User: A methionine sits within the helical site on my target, a DUF2383 domain-containing protein from Rhodobacterales, and my binder is a nanobody.

Target: MSQRLNNLNTIVAVLKSGAEFYRKASRATGKTELESLFIEHAELREKVAVELSELIDEAGHEPAEASTVEQGRAHLTRIGTIFNDRDDTLVSGLEEHEDRTLAAFREAIQHRDNERDKPMLESYMQMFQHSHDKMRALKQAA

Starting nanobody: QVQLVESGGGLVQAGGSLRLSCAASGSISSALKMGWYRQAPGKQRELVAAIYPFDIINYADSVKGRFTLSRDNAKNTVYLQMNSLKPEDTAVYYCNVFDRQSYWGQGTQVTVSS

In silico complex, binder last:
């Protein structure tokens, strides 16, 4: 598999794990407003992951599944909710996951082999920067 | 399933303006992206403008400053205001919406005479 497609698949993997994390967080929070917000963030990640997965599949390669490392981090965040403020712990874990999501986008955008993907990736990175800024703002207000 | 109907194309002299409309058969408020592509004879289809969540809009470099994309969620409609039209803008313009899959309009012809 080419480096171009490897970079796109890294994004797919973090988006799928992020969507899972947001959906689990939506079921764990006790606040209706956070539940709705987390579902919206999950849906955005799912839709972009679908589009990128179709691109990878059309190129003759298998789209990635959710990142197992990120699934592990999300599981540890859920355990942390037992001993700490639940929503603060969830928001902090989600914000950290979004940092790694943005890093995956930056890596692909900077890569020579992804030049043809750059306009699409920059548009989605701007969208996910809004998501990250929202989580960071919620984390700081706690 | 979403059906898209374009309108507003036509013949216009260079320097003129046109406004394209794309009406959707269902709600487009949750779409990942929506916008316009164009295809000139003998060329590949290219992105003209697309709007994403949080009002993020991407324009092709060739149309920046001349074209304006907007949407009206209450009417399920996307608009492309095309000003300062040039002969090289001549193409069939296609409305596109992505929401877990791509939906395409039938296309509307824009012809810019010199």
């Amino acid at each position: 598999m080419s480096q171009r497609l490897n970079n796109l698949n890294t994004i797919v993997a973090v988006l799928k794990s992020g969507a899972e994390f947001y959906r689990k967080a939506s079921r764990a929070t006790g606040k209706t407003e956070l539940e709705s917000l987390f579902i919206e963030h999950a849906e955005l990640r799912e839709k972009v992951a679908v589009e990128l997965s179709e691109l990878i599949d059309e190129a003759g390669h298998e789209p990635a599944e959710a990142s197992t490392v990120e699934q592990g981090r999300a599981h540890l965040t859920r355990i942390g909710t037992i001993f700490n403020d639940r929503d603060d712990t969830l928001v902090s874990g989600l914000e950290e996951h979004e940092d790694r999501t943005l890093a995956a986008f930056r890596e692909a955008i900077q890569h020579r082999d992804n030049e043809r993907d750059k306009p699409m990736l920059e548009s989605y990175m701007q969208m996910f920067q809004h998501s990250h800024d929202k989580m960071r703002a919620l984390k700081q207000a706690a | 399933q979403v059906q898209l109907v374009e309108s507003g194309g036509g013949l216009v002299q260079a320097g003129g303006s046109l406004r394209l409309s794309c009406a959707a058969s269902g709600s487009i408020s949750s779409a990942l992206k929506m916008g316009w592509y164009r295809q000139a004879p003998g060329k590949q289809r290219e992105l003209v403008a697309a709007i994403y969540p949080f009002d993020i809009i991407n324009y092709a470099d060739s149309v920046k400053g001349r074209f304006t994309l907007s949407r009206d969620n209450a009417k399920n409609t996307v608009y492309l205001q095309m000003n300062s039209l040039k002969p090289e803008d001549t193409a069939v313009y296609y409305c596109n919406v992505f929401d877990r899959q791509s939906y395409w309009g039938q296309g509307t012809q824009v012809t810019v005479s010199s």

How do they meet?

Expert: All structures and binding effects here are inferred by computation, and none is observed. Numbering is sequential along each chain, without an antibody scheme.

That methionine, the target's M127, touches the nanobody's L32 in CDR1 and P53, F54 and I56 in CDR2. Beside this largely hydrophobic patch, the nanobody's K33 and D99 form salt bridges with the target's E51 and K47, respectively. Each trial is compared with the parent sequence, the best design so far.

User: What do S30->N and K33->R in CDR1 do, together with N58->D in CDR2?

Expert: They give a predicted loss. N30 keeps the backbone hydrogen bond to the target's K47, and D58 keeps the hydrogen bond to S123. R33 still pairs with E51 and adds a hydrogen bond to Y124. These contacts do not explain the loss.

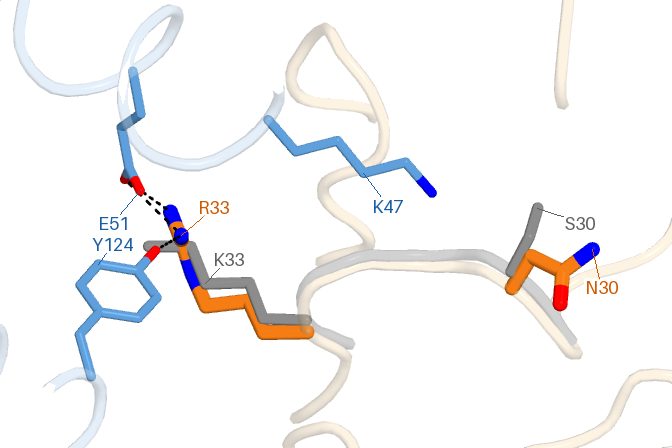
K33->R and S30->N near the target's K47, E51 and Y124, with old side chains gray, new ones orange and target residues blue. Throughout, dashed lines are the polar contacts of just the one model drawn; a bond that most other predictions lack is treated as absent in the text.

User: And K33->S alone?

Expert: The predicted loss is large, with no reliable binding pose. Serine is short and neutral, so it cannot reproduce lysine's salt bridge to the target's E51. That probably leaves the acid without a positive partner.

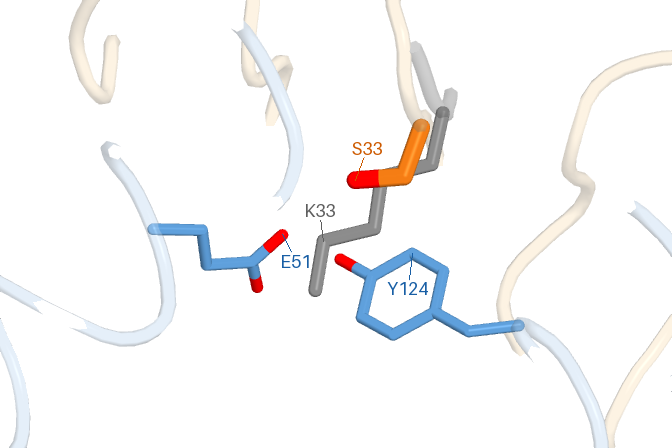
K33->S beside the target's E51 and Y124.

User: What about S30->E, Y52->H and F98->Q, one in each CDR?

Expert: This trial brings a large predicted loss and leaves the pose uncertain. In the parent sequence, S30 bonds to the target's K47, Y52 rests against S123 and Y124, and F98 lies against E51. Trading large aromatic rings for more polar groups may weaken packing, but the substitutions cannot be judged separately.

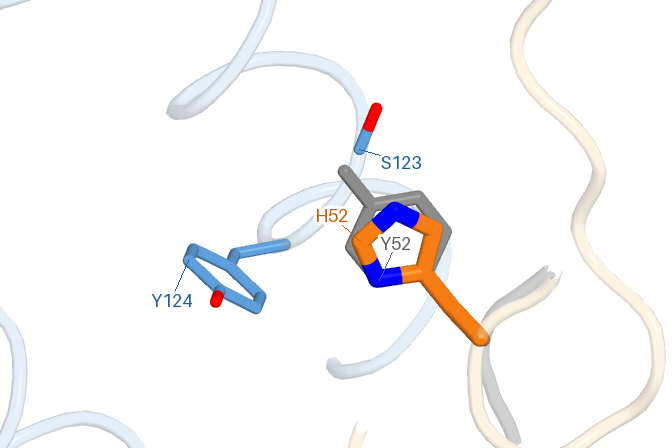
Y52->H beside the target's S123 and Y124.

User: How do L32->A, I56->V and R100->H in CDR3 fare?

Expert: A large loss is predicted, and no dependable pose emerges. L32 normally nestles among the target's K47, V48, Y124 and M127, a space alanine would leave partly empty. I56 touches Q126 and M127, while R100 pairs with E46 but also lies near the like-charged R23. Any of the substitutions could contribute.

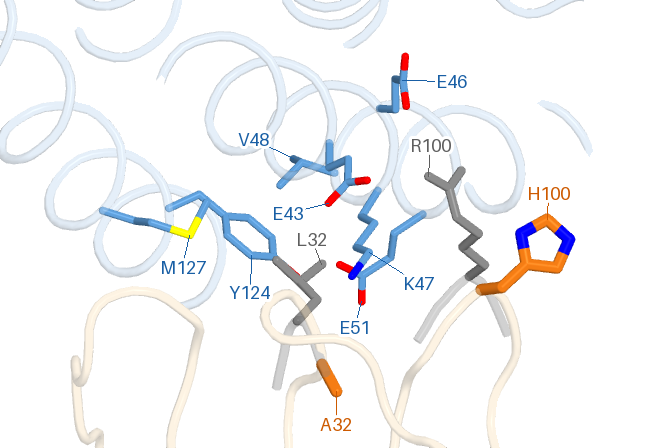
R100->H and L32->A, with target residues including E46, K47, V48, Y124 and M127.

User: What happens with F54->D?

Expert: It causes a large predicted loss, with no convincing placement of the nanobody. The phenylalanine ring covers the target's L44, M127 and H130. Aspartate offers little nonpolar surface, and burying its charge there would probably be costly.

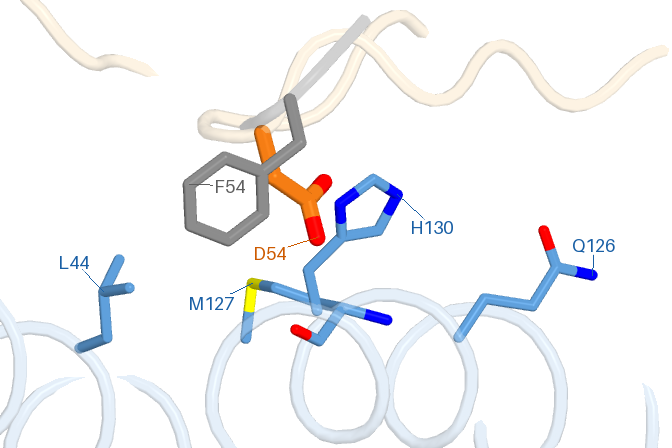
F54->D near the target's L44, Q126, M127 and H130.

User: And F54->L, combined with S30->G and D99->Y in CDR3?

Expert: Together they produce a large predicted loss, and the pose is unresolved. Leucine stays hydrophobic but lacks the flat ring, glycine loosens the backbone that bonds to the target's K47, and tyrosine removes the charge paired with K47. This trial cannot tell us whether leucine alone would be tolerated.

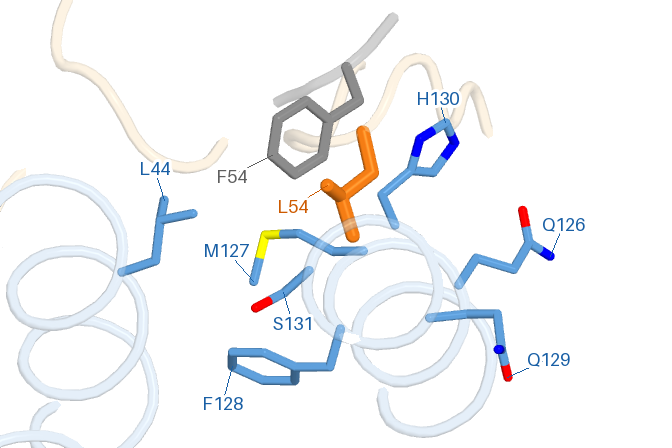
F54->L among target residues including L44, Q126, M127 and H130.

User: What does I56->V do by itself?

Expert: It yields a predicted gain and joins the parent sequence. Where isoleucine touches the target's Q126 and M127, the smaller valine sits against P119 and S123. The rest of CDR2 adjusts: Y52 trades S123 for M120, P53 gains a backbone hydrogen bond to S123, and F54 reaches Q126, while P53 and F54 leave L44. Trimming the side chain seems to let the loop settle better along the helix.

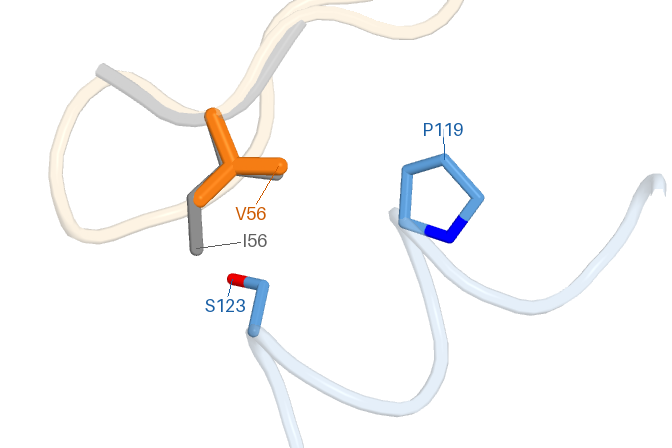
I56->V beside the target's P119 and S123.

User: What about L32->Y?

Expert: The result is a large predicted loss. Tyrosine keeps touching the target's K47, V48 and M127, reaches L44 and hydrogen-bonds to E51, but it gives up Y124. Elsewhere, the backbone hydrogen bonds from S30 to K47 and from P53 to S123 disappear. The bulkier ring may displace the loops, costing more than its new contacts return.

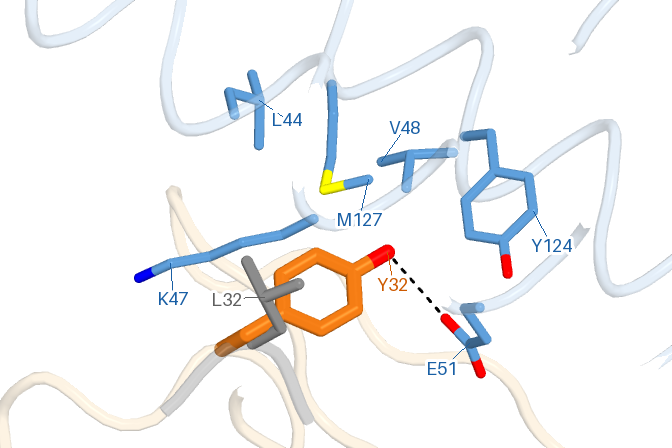
L32->Y among the target's L44, K47, V48, E51, Y124 and M127.

User: And D99->L?

Expert: Here the predictions show a large loss. Aspartate forms a salt bridge with the target's K47, whereas leucine only grazes it. CDR2 also shifts, losing the hydrogen bond from P53 to S123. The charge pair probably helps hold the whole nanobody in position.

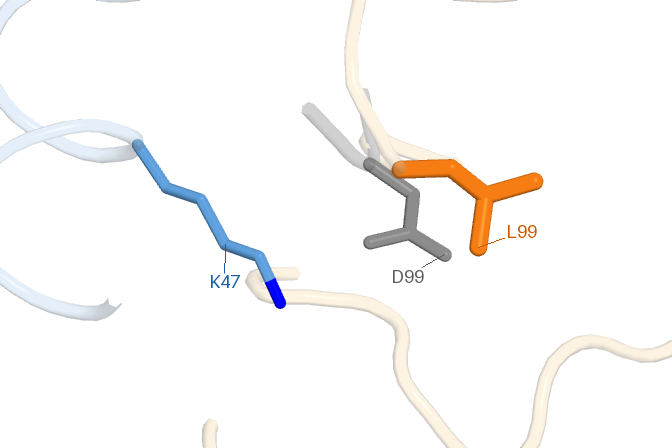
D99->L beside the target's K47.

User: How does the design respond to Y52->G and I57->S in CDR2, plus R100->F?

Expert: With a large predicted loss and no trustworthy pose. Glycine removes the ring that contacts the target's M120 and Y124. Phenylalanine cannot make the salt bridge that R100 has with E43 in this parent sequence, while I57 only brushes P119 to begin with. The missing tyrosine is a plausible cause, though it is not isolated.

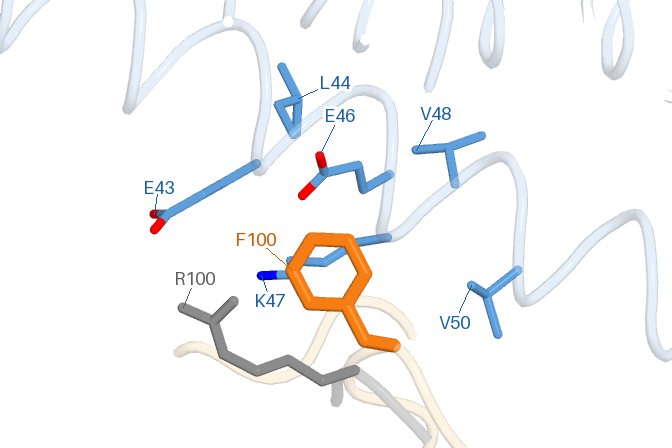
R100->F near target residues including E43, E46 and K47.

User: What does F54->T give?

Expert: A large predicted loss. Threonine hydrogen-bonds to the target's S123 and touches Q126, but it no longer covers M127 or H130, and P53 loses its bond to S123. A small polar group apparently cannot replace the ring's broad contact.

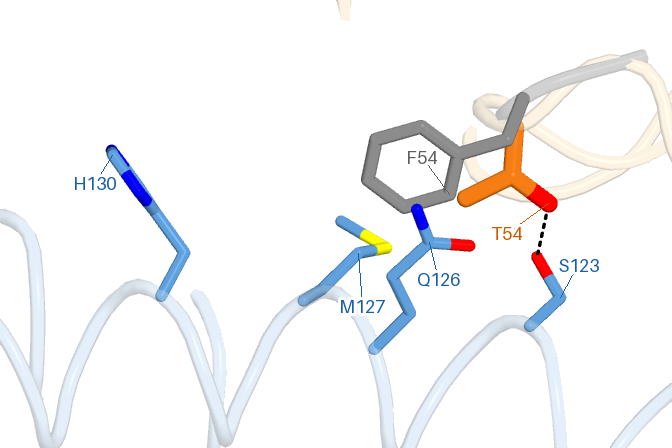
F54->T near the target's S123, Q126, M127 and H130.

User: What about Y52->V, P53->S and F98->M together?

Expert: They lead to a large predicted loss, with the binding pose in doubt. In the parent sequence, Y52 and P53 together cover the target's M120, Y124 and M127, and F98 lies over V50 and E51. Losing the aromatic surfaces or proline's rigidity could each matter.

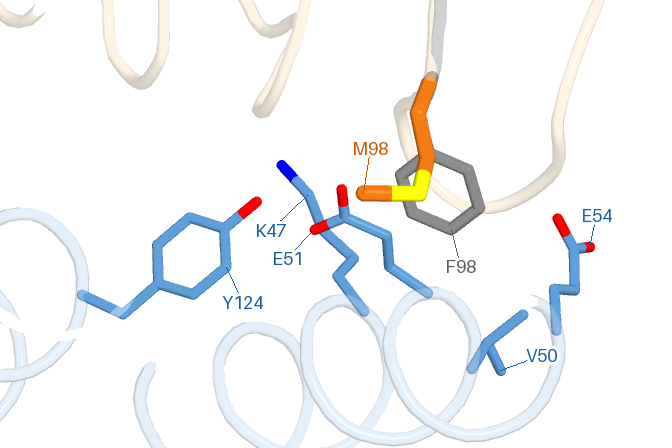
F98->M near target residues including K47, V50 and E51.

User: And F54->H?

Expert: This substitution comes out as a large predicted loss. Histidine touches and hydrogen-bonds to the target's Q126 but leaves M127 and H130, and the nanobody's N58 loses its hydrogen bond to the backbone of R116. Taken with aspartate and threonine, this suggests the position needs hydrophobic bulk, which a polar ring does not supply.

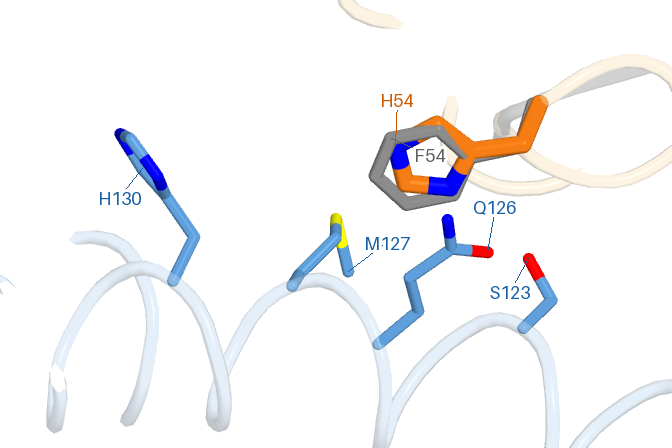
F54->H near the target's S123, Q126, M127 and H130.

User: What happens with K33->S alongside R100->T and S102->R in CDR3?

Expert: The combination gives a predicted gain, and all three substitutions enter the parent sequence. S33 hydrogen-bonds to the target's E51 in place of lysine's salt bridge. T100 gives up the pairing with E43 but stays against K47. R102 replaces serine's hydrogen bond to E54 with salt bridges to both E51 and E54.

K33->S alone is a large predicted loss in the starting design, so R102 may be taking over as the positive partner for E51. That remains an inference, since R102 is never tried alone and position 56 also differs between those trials.

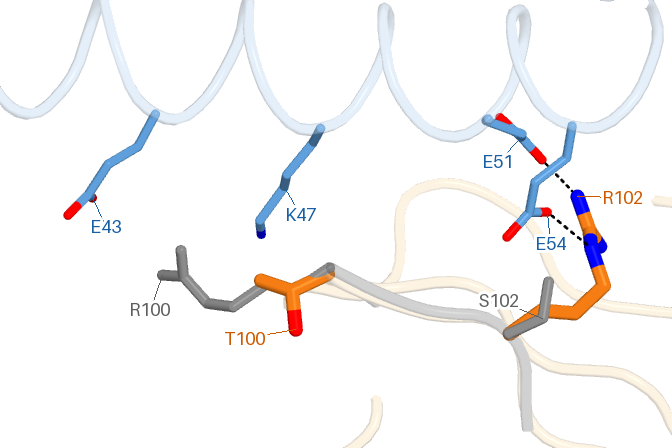
R100->T and S102->R near the target's E43, K47, E51 and E54.

User: What about T100->P?

Expert: Predicted binding is essentially unchanged, so the parent sequence keeps threonine. Proline rests against the target's K47 just as threonine does, suggesting that modest packing is enough here and the hydroxyl is dispensable.

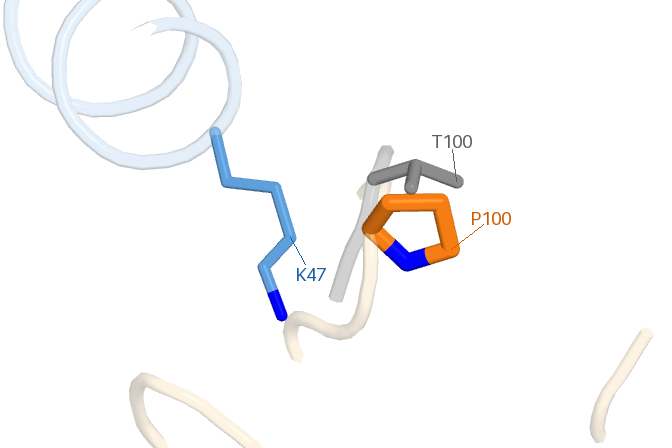
T100->P beside the target's K47.

User: Which design is best overall, and what does this target want?

Expert: The best carries K33->S, I56->V, R100->T and S102->R. It shows a large predicted gain over the start, with a confidently modelled interface.

Final nanobody: QVQLVESGGGLVQAGGSLRLSCAASGSISSALSMGWYRQAPGKQRELVAAIYPFDVINYADSVKGRFTLSRDNAKNTVYLQMNSLKPEDTAVYYCNVFDTQRYWGQGTQVTVSS

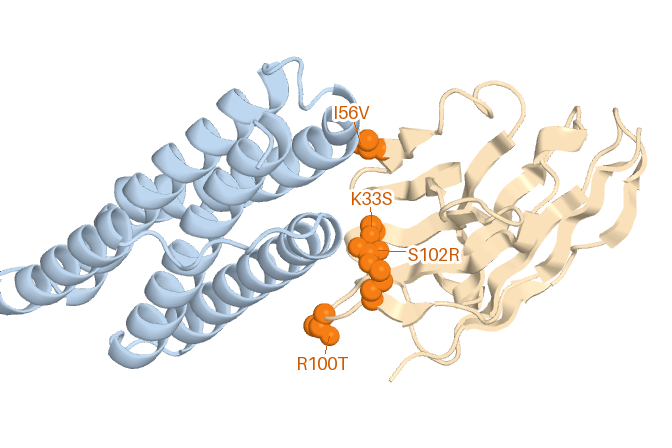
The whole final complex, with the target pale blue, the nanobody pale orange and side chains that differ from the start as orange spheres.

The predictions favor close hydrophobic packing around the target's Y124 and M127. On the nanobody, that means leucine at 32, a nonpolar ring at 54 and a compact valine at 56. Y52, P53 and F98 also line the interface and seem worth keeping, although they are changed only in combinations.

They also favor complementary charges: an acid at nanobody position 99 for the target's K47, and a positive partner for E51. In the best design that partner is R102, which also reaches E54, while S33 supplies a hydrogen bond. Position 100 there accepts threonine or proline.

The changes to avoid are polar side chains at 54, a bulky ring at 32, loss of the acid at 99, and removal of the charge at 33 with no other positive partner for E51.